Notebook: nanobody designs against a putative PNP oxidase domain protein

The target was the pyridoxamine 5'-phosphate oxidase putative domain-containing protein from Candidatus Marsarchaeota group 2, possibly a single domain of it. The binder was a nanobody of 118 residues. Every structure and every statement about binding here comes from computed interface predictions, not from laboratory measurement.

Target sequence: MAQKWKYAETFTPPAPVVKAKLCGQSVNLLVDTGFSGGVLIPFWMFERMSLLSYLTPDEYYAVMADTRKIRLYTATGVLTLGSKKHTVNTHSSPYIDKKIVGRDFLKRFLLTLNGPKSQLIVNYPTTNHEAVVSSFRL
Starting nanobody: EVQLQESGGGLVQAGGSLRLSCAASGSTFRIFVMGWYRQAPGKQREVVAVIVKGLPPYYVDSVKGRFTISRDNAKNTVYLQMNSLKPEDTAVYYCNVKVKRGGTYDEWGKGTLVTVSS

Structure prediction before any mutation:
């Protein structure tokens, strides 16, 4: 089932924001295709969600405005979109004060940035095409 | 497998110091996180300090400036230097490592009791 949101007016100009639950807590995540990771959150949220107990060996970096790369803590988190739960690489650092979703998660979906309507659409890849083809071959 | 041996717990007066040690043996090349957790009576186990290769150490706010985590890679040993101890630091302290073996697995020490008297 597709998820749709109007762009968030808290940005100038308005920006595509995913409204979801991360580890059961509501979050607003800016779509950032420049970020290679999954979900990046401030460190106080990472601590509050007990994600230090779920660290993984994966190496992820954020690129700061001054072009420096910083290594991120990475843990396994759960992001809920509508009624569906997704395991997601969740990242943070004490130097980070951002709430973003990057390519490691976004790559799983058909993502539409409809500028004229200021609308973000997140579609699941269809599996019904294969089922229909199989039926015709029987 | 990774095996953990903790030492250094005990009874100390408030304001005192202790140094905890945790030696890892076995498949130690698979370890990517070492850390210390603690559990006080009637409370959930909480993270105290974590060390990850390539990252600054993490400390829970209540111990920042008083506790120092460090690692001796040659001995595969993690230390917790605990200074300016308070009665609130009284807990069983557990060594933890995270091991990469297809997935991520936790290995826990048996714990060492730290008692801080007022």
């Amino acid at each position: 089932m597709a998820q749709k949101w109007k762009y968030a007016e808290t940005f100038t100009p308005p920006a595509p924001v995913v409204k979801a639950k991360l580890c059961g807590q509501s979050v607003n995540l800016l779509v950032d295709t420049g970020f290679s990771g999954g979900v990046l959150i401030p460190f106080w949220m990472f601590e509050r969600m007990s994600l230090l107990s779920y660290l993984t060996p994966d190496e992820y970096y954020a690129v700061m405005a001054d072009t420096r790369k910083i290594r991120l803590y990475t843990a396994t988190g759960v992001l809920t979109l509508g009624s569906k739960k997704h395991t997601v690489n969740t990242h943070s650092s004490p130097y980070i004060d951002k709430k973003i979703v990057g390519r490691d998660f976004l790559k799983r979906f058909l993502l539409t940035l409809n500028g004229p309507k200021s609308q973000l659409i997140v579609n699941y890849p269809t599996t019904n095409h294969e089922a229909v083809v199989s039926s015709f071959r029987l | 497998e990774v095996q953990l041996q903790e030492s250094g717990g005990g009874l100390v007066q408030a304001g005192g110091s202790l140094r905890l040690s945790c030696a890892a043996s076995g498949s130690t090349f698979r370890i990517f996180v070492m850390g210390w957790y603690r559990q006080a009576p009637g409370k959930q186990r909480e993270v105290v300090a974590v060390i990850v290769k390539g990252l600054p150490p993490y400390y829970v706010d209540s111990v920042k400036g008083r506790f120092t985590i460090s690692r001796d890679n040659a001995k595969n040993t993690v230390y917790l230097q605990m200074n300016s101890l308070k009665p609130e630091d009284t807990a069983v302290y557990y060594c933890n490592v995270k091991v990469k073996r297809g997935g991520t697995y936790d290995e826990w020490g048996k714990g060492t009791l730290v008692t801080v008297s007022s």

Residues were numbered sequentially along each chain, not by an antibody scheme. The starting design sat on a patch made from a target helix (F43, E47, L52, S53), the loop after it (L55, T56, P57) and a strand region (R71, L72, Y73). From the binder's CDR1, F32 packed on the target's L55, T56 and P57, and V33 on its L55. In CDR2, the binder's own L55 packed on R71, L72 and Y73, while the backbones of K53 and P56 hydrogen-bonded to R71 and Y73. Y58 packed on F43, E47 and L52 and hydrogen-bonded to E47. In CDR3, K98 hydrogen-bonded to the backbone of S53 and packed on S53 and L55, and K100 packed on P57. Framework residue D61 lay close to E47, a like charge. This design was the first running best.

1. Design 1 carried four changes: F32N in CDR1, and K98Y, K100F and D106S in CDR3. The F32N, K98Y, K100F, D106S variant should bind the target far less tightly than the running best. F32 had covered L55, T56 and P57, K98 had held S53, and K100 had lain against P57; D106 only grazed S53. The model could not place the new side chains with confidence. One likely factor was asparagine, a small polar group where an aromatic ring had met a largely greasy loop. The running best stayed as it was.

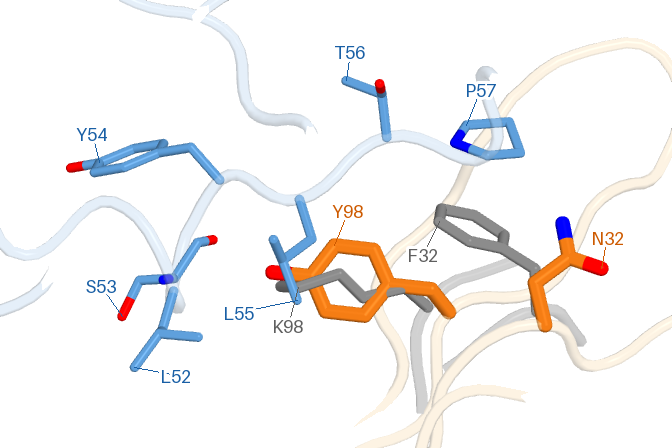
Close-up of F32N and K98Y laid onto the earlier design's pose, with old side chains gray, new ones orange and the target's L52, S53, Y54, L55, T56 and P57 blue. Each close-up shows one of several predicted models, with close polar atoms joined by dashes; some don't hold up in repeat predictions, and the text doesn't count them.

2. Design 2 combined F32L in CDR1 with V50L, K53F and Y58V in CDR2. Provided these four changes are present, the binder's hold on the target is predicted to loosen greatly. Y58 had packed on F43, E47 and L52 and hydrogen-bonded to E47; V50 had only brushed L55, and K53 had used its backbone to reach R71. No reliable new contacts were seen. Valine has no hydroxyl and no ring, so the loss of Y58's double role probably contributed. The four changes were dropped.

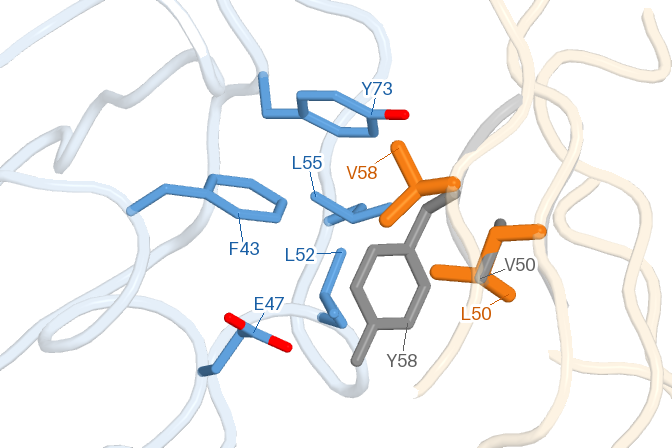
Close-up of V50L and Y58V laid onto the earlier design's pose, with the target's F43, E47, L52, L55 and Y73.

3. Design 3 made a single change, L55R, in CDR2. Against the running best, the L55R variant was predicted to lose heavily on affinity. The binder's L55 had packed on the target's R71, L72 and Y73. Arginine swapped a greasy side chain for a positive charge in the neighborhood of R71, also positive, and that repulsion may explain the result, although the new pose was uncertain. With nothing else altered, the penalty belonged to this change alone. Leucine was kept.

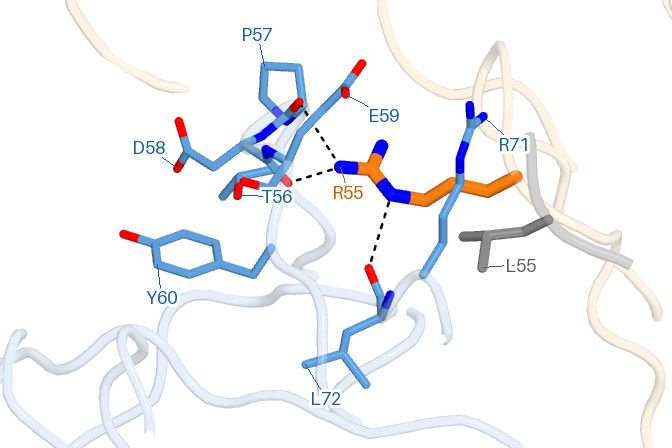
Close-up of L55R with the target's T56, P57, D58, E59, Y60, R71 and L72.

4. Design 4 introduced F32P in CDR1, G54Q and P56A in CDR2, and T104S in CDR3. This variant should bind the target far less tightly than the running best. F32 had been the main packing residue of the four, on L55, T56 and P57. P56 had given a backbone hydrogen bond to Y73, while G54 and T104 had made only marginal contact. The modelled pose was not dependable enough to show what replaced them. Proline lacks an aromatic ring, which may have cost packing at position 32. The earlier design was retained.

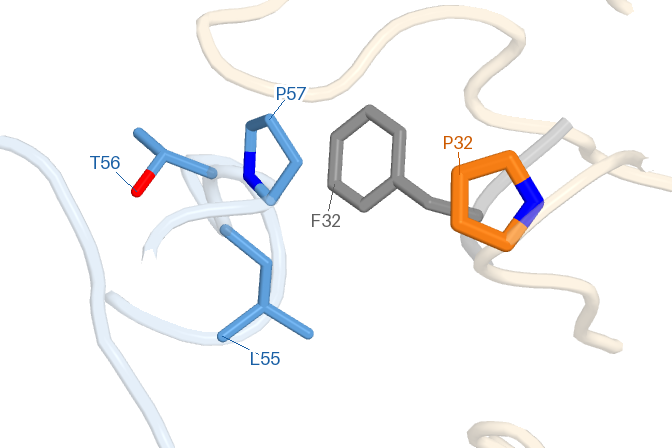
Close-up of F32P laid onto the earlier design's pose, with the target's L55, T56 and P57.

5. Design 5 held three CDR2 changes: L55I, P56T and Y58F. Provided they are present, the binder's hold on the target is expected to loosen greatly. Phenylalanine kept the ring of Y58 but not the hydroxyl, so the hydrogen bond to E47 could not be kept by that side chain, a plausible part of the loss. L55I was a mild swap in size and polarity, and P56 had contributed through its backbone, so neither offered an obvious reason. The new contacts were unresolved, and the running best was unchanged.

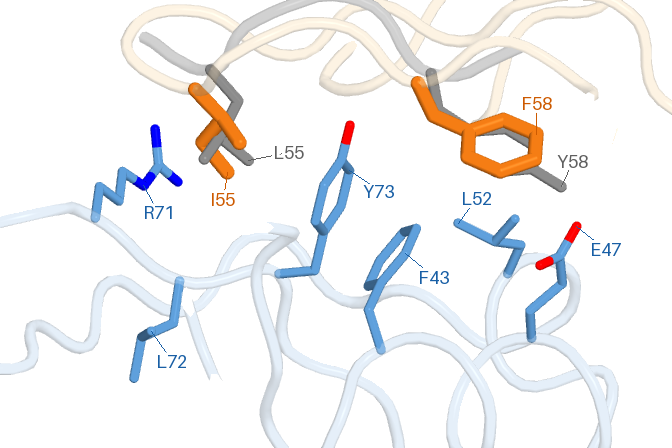
Close-up of L55I and Y58F with the target's F43, E47, L52, R71, L72 and Y73.

6. Design 6 brought together V33A in CDR1, P56V and Y58K in CDR2, and K100H in CDR3. Against the running best, this variant was predicted to lose on affinity by a wide margin. V33 had packed on L55, K100 on P57, and Y58 on F43, E47 and L52. Lysine offered a charge opposite to that of E47, yet it had no aromatic ring to cover F43 and L52, which may have mattered more. No trustworthy pose showed where it went. None of the four changes was carried on.

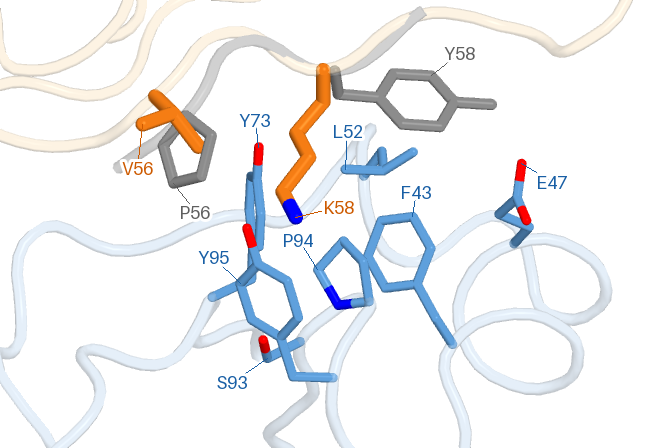
Close-up of P56V and Y58K laid onto the earlier design's pose, with the target's F43, E47, L52, Y73, S93, P94 and Y95.

7. Design 7 joined F32Q in CDR1 to L55I, P56F and Y58N in CDR2. This variant should bind the target far less tightly than the running best. Two aromatic residues, F32 over L55, T56 and P57 and Y58 over F43, E47 and L52, both became polar amides. That loss of greasy surface was a likely contributor, though the changes could not be separated and the model settled on no clear contacts. The running best stood.

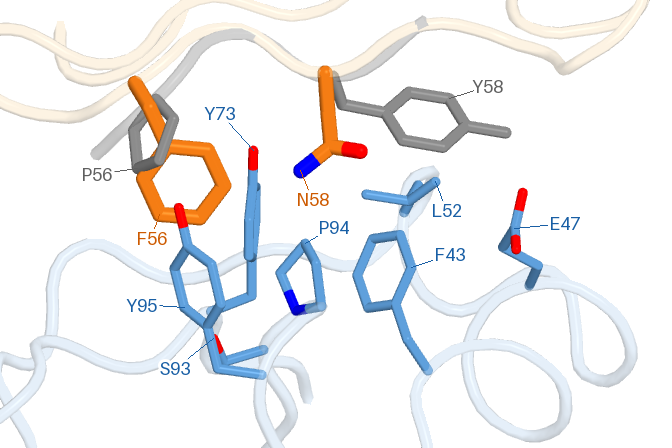
Close-up of P56F and Y58N laid onto the earlier design's pose, with the target's F43, E47, L52, Y73, S93, P94 and Y95.

8. Design 8 placed three aromatic side chains in CDR2: G54Y, P56Y and Y58H. With them present, the binder's hold on the target is predicted to loosen greatly. G54 had scarcely met R71, and P56 had bonded to Y73 through its backbone. Tyrosine is far larger than glycine, so crowding at position 54 was one possible cause. Histidine at 58 was also smaller than the tyrosine that had covered F43, E47 and L52. The new arrangement remained unclear, and the changes were set aside.

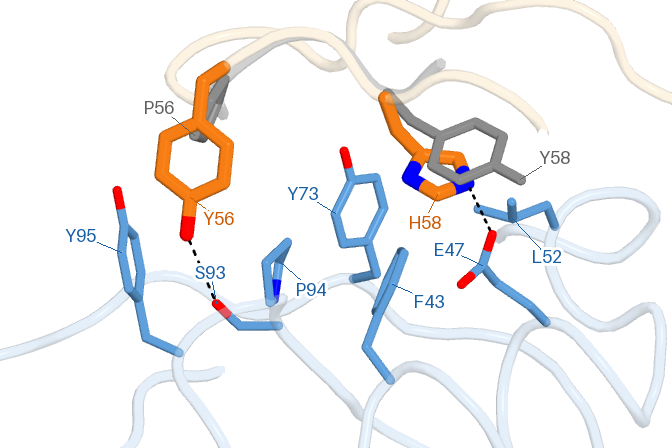
Close-up of P56Y and Y58H with the target's F43, E47, L52, Y73, S93, P94 and Y95.

9. Design 9 carried F32I in CDR1, P57I and Y58T in CDR2, and T104N in CDR3. Against the running best, this variant was predicted to lose on affinity, by a plain margin. Isoleucine at 32 stayed greasy but gave up the ring that had packed on L55, T56 and P57. Threonine at 58 kept a hydroxyl but was much smaller than tyrosine, which perhaps left F43 and L52 less covered. P57 and T104 had made only slight contact before. The pose was again indistinct, and the starting residues remained.

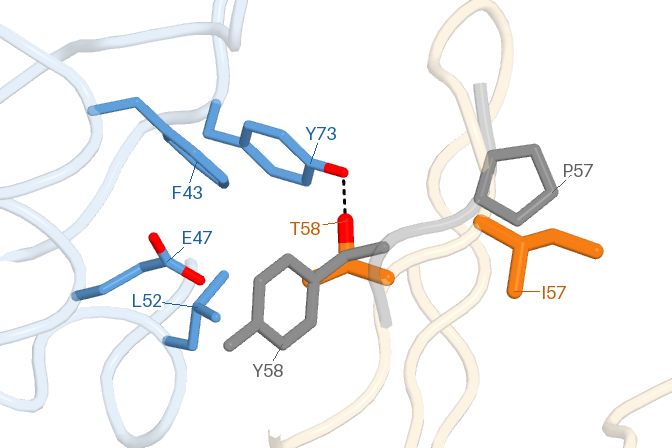
Close-up of P57I and Y58T with the target's F43, E47, L52 and Y73.

10. Design 10 held F32Y in CDR1 and V52P, G54D and L55A in CDR2. This variant should bind the target far less tightly than the running best. Tyrosine kept an aromatic ring at 32, so that change gave no plain reason for a loss. Alanine, however, was much smaller than the leucine that had packed on R71, L72 and Y73, and this probably weakened the contact. V52 and G54 had touched the target only lightly. The new contacts were not resolved, and none of the changes was kept.

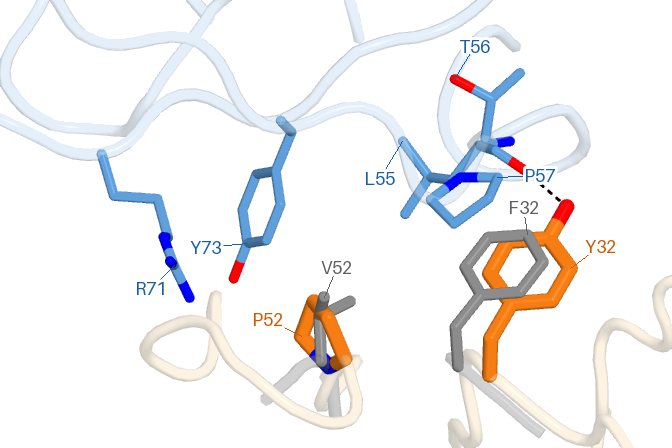
Close-up of F32Y and V52P with the target's L55, T56, P57, R71 and Y73.

11. Design 11 made one change, D106Y, in CDR3. Provided D106Y is present, the binder's hold on the target is expected to loosen greatly. D106 had barely met S53, so the recorded contacts did not explain so large an effect. Tyrosine was bulkier and uncharged, but how that did harm was not visible in an uncertain pose. The aspartate stayed.

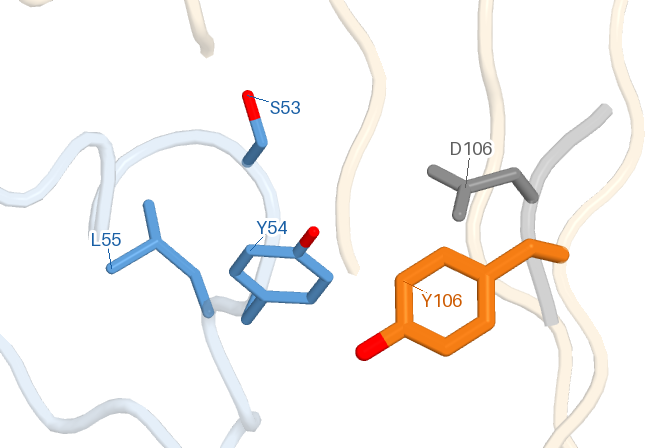
Close-up of D106Y with the target's S53, Y54 and L55.

12. Design 12 combined K53R, L55I and Y58I in CDR2 with D106G in CDR3. Against the running best, this variant was predicted to lose heavily on affinity. K53 had reached R71 through its backbone, and arginine preserved the positive charge. Isoleucine at 58, by contrast, could supply neither the aromatic ring nor the hydrogen bond to E47, a likely share of the loss. No firm replacement contacts emerged, and the running best was left alone.

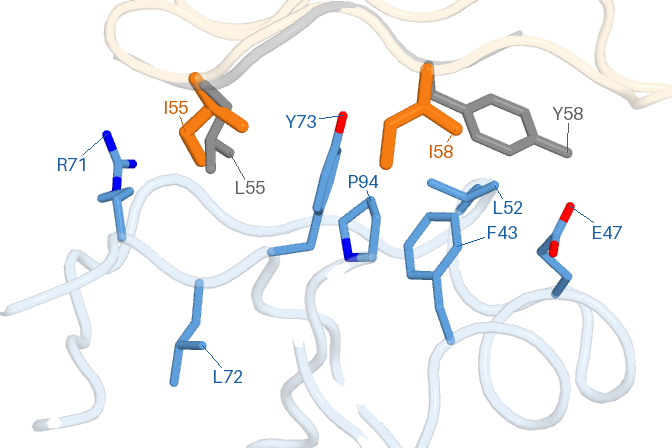
Close-up of L55I and Y58I laid onto the earlier design's pose, with the target's F43, E47, L52, R71, L72, Y73 and P94.

13. Design 13 made a single CDR2 change, V50M. The V50M variant should bind the target more tightly than the running best. V50 had only brushed the target's L55; M50 packed on both L52 and L55. Methionine's longer, still greasy side chain probably allowed the wider contact. As the only change, V50M accounted for the gain, and it became part of the new running best.

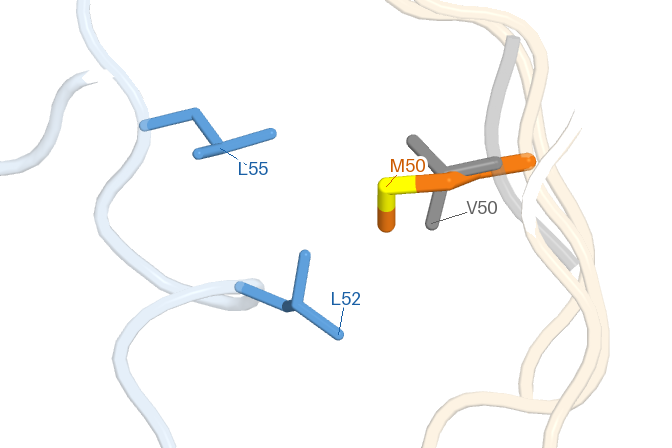
Close-up of V50M with the target's L52 and L55.

14. Design 14 added R30G, F32Y and V33A in CDR1 and V52Q in CDR2. Provided these four changes are present, the binder's hold on the target is predicted to tighten. Y32 kept the packing on L55, T56 and P57 and gained a hydrogen bond to the backbone of L55. Q52 gave up packing on Y73 but hydrogen-bonded to the backbone of T56. A33 lost its contact with L55, M50 lost its packing on L52, and residue 30 had no steady contact either way. The two new polar links probably outweighed those losses, though the changes were not tested apart. All four were carried forward.

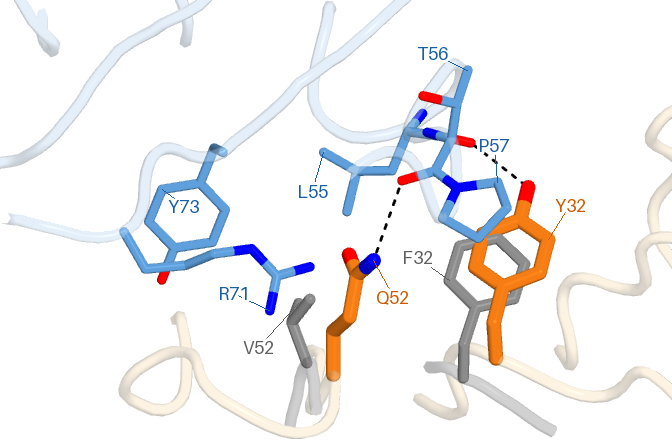
Close-up of F32Y and V52Q with the target's L55, T56, P57, R71 and Y73.

15. Design 15 changed Y32T in CDR1 and Q52N and L55G in CDR2. Against the running best, this variant was predicted to lose on affinity by a wide margin. Y32 had packed on the L55 to P57 loop and bonded to its backbone, Q52 had bonded to the backbone of T56, and L55 had packed on R71, L72 and Y73. All three replacements were smaller, which probably reduced contact, but the model gave no steady view of them. The running best held its place.

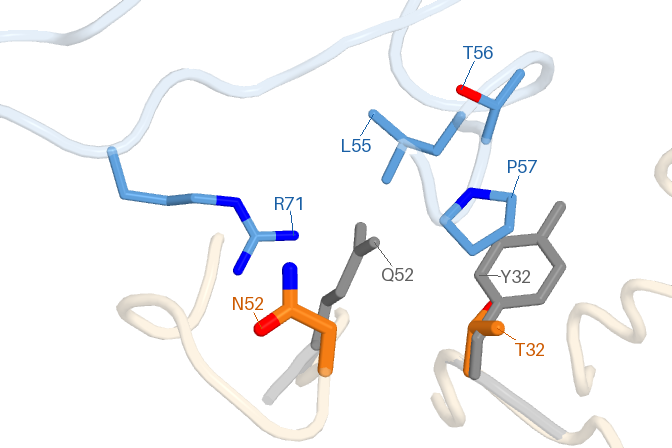
Close-up of Y32T and Q52N laid onto the earlier design's pose, with the target's L55, T56, P57 and R71.

16. Design 16 introduced Y32D in CDR1 and L55I, P57S and Y58E in CDR2. This variant should bind the target far less tightly than the running best. Y58 had packed on F43, E47 and L52 and hydrogen-bonded to E47. Glutamate put a negative charge near that same negative residue, so repulsion was a likely contributor. Y32D also removed an aromatic ring from the target's loop. The separate costs could not be told apart, the pose was unsettled, and all four changes were discarded.

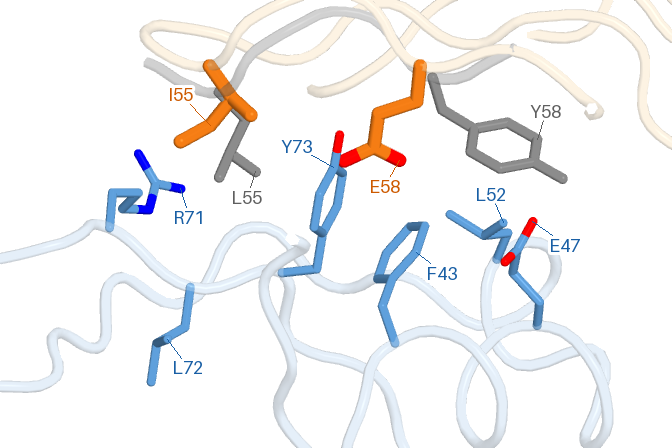
Close-up of L55I and Y58E laid onto the earlier design's pose, with the target's F43, E47, L52, R71, L72 and Y73.

17. Design 17 carried M34S in CDR1, P57L in CDR2 and R101S in CDR3. With these three present, the binder's hold on the target is expected to tighten. Residues 34 and 101 had no steady target contact before or after, and position 57 only skimmed Y73 in both forms. The visible gain was next door, where the unchanged P56 now packed on Y73, P94 and Y95. The contacts did not show which change brought this about. All three joined the running best.

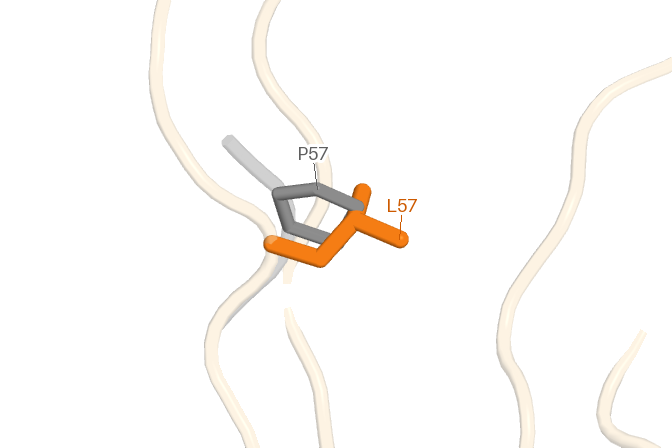
Close-up of P57L, where no target residue is close enough to be drawn.

18. Design 18 changed Y32F and S34M in CDR1 and M50V and Q52V in CDR2. Against the running best, this variant was predicted to lose heavily on affinity. F32 still packed on L55, T56 and P57 but lost the hydrogen bond to the backbone of L55. V52 lost the one to T56, and V50 no longer touched L52. Elsewhere, framework Y37 lost its hydrogen bond to S53, and P56 its packing on Y73. Neither phenylalanine nor valine has a polar side-chain group to make such bonds, a probable part of the loss. The running best was kept.

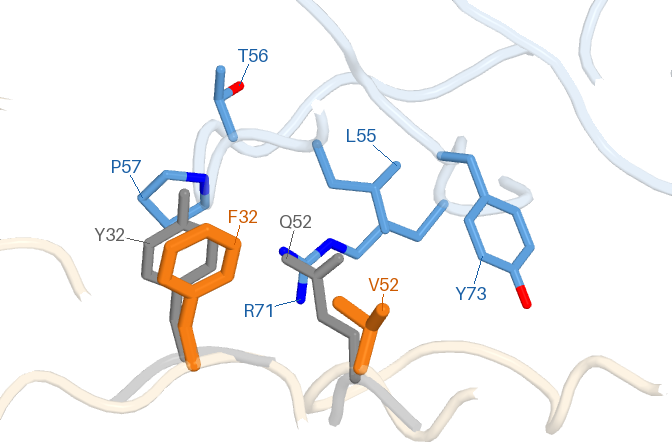
Close-up of Y32F and Q52V with the target's L55, T56, P57, R71 and Y73.

The overall best was therefore design 17, predicted to bind far more tightly than the starting design. It carried R30G, F32Y, V33A, M34S, V50M, V52Q, P57L and R101S.

Final nanobody: EVQLQESGGGLVQAGGSLRLSCAASGSTFGIYASGWYRQAPGKQREVVAMIQKGLPLYYVDSVKGRFTISRDNAKNTVYLQMNSLKPEDTAVYYCNVKVKSGGTYDEWGKGTLVTVSS

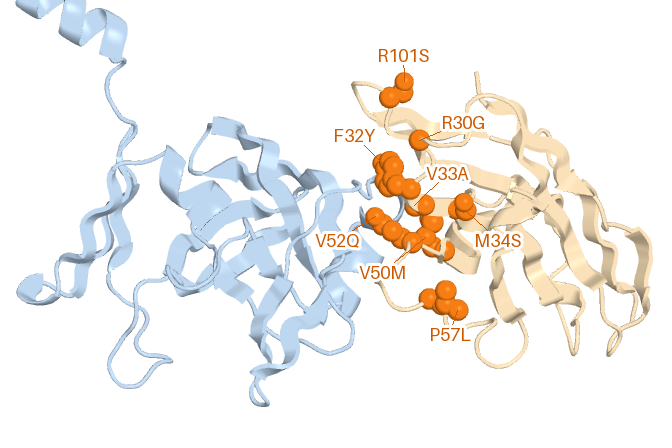
The whole final complex, with the target pale blue, the binder pale orange and the side chains that differ from the start shown as orange spheres.

What this target wants from a binder, as far as the predictions go, is greasy and aromatic cover edged with a few well-placed hydrogen bonds. At position 32 they favor tyrosine, which can pack on L55, T56 and P57 and also bond to the loop's backbone; its one poor showing came beside L55A and other changes. At 50 they favor methionine, the clearest single gain. At 52 glutamine looks useful for its bond to T56, though it was never tested alone.

Leucine at 55 suits the surface of R71, L72 and Y73. Arginine there was unfavorable by itself; isoleucine, alanine and glycine fell short only in company. Tyrosine at 58 is best kept, since it both packs and bonds to E47, and none of its eight replacements appeared in an improved design, though each came with other changes. P56 also merits keeping, for its backbone bond to Y73 and its packing on Y73, P94 and Y95. K98 and K100 remain sensible choices beside S53 and P57, on thinner evidence.

The predictions advise against a positive charge at 55 and against tyrosine at 106, even though the contacts leave the second unexplained. They also give reason for caution about small or charged residues at 32 and 58, where the evidence comes only from combined changes.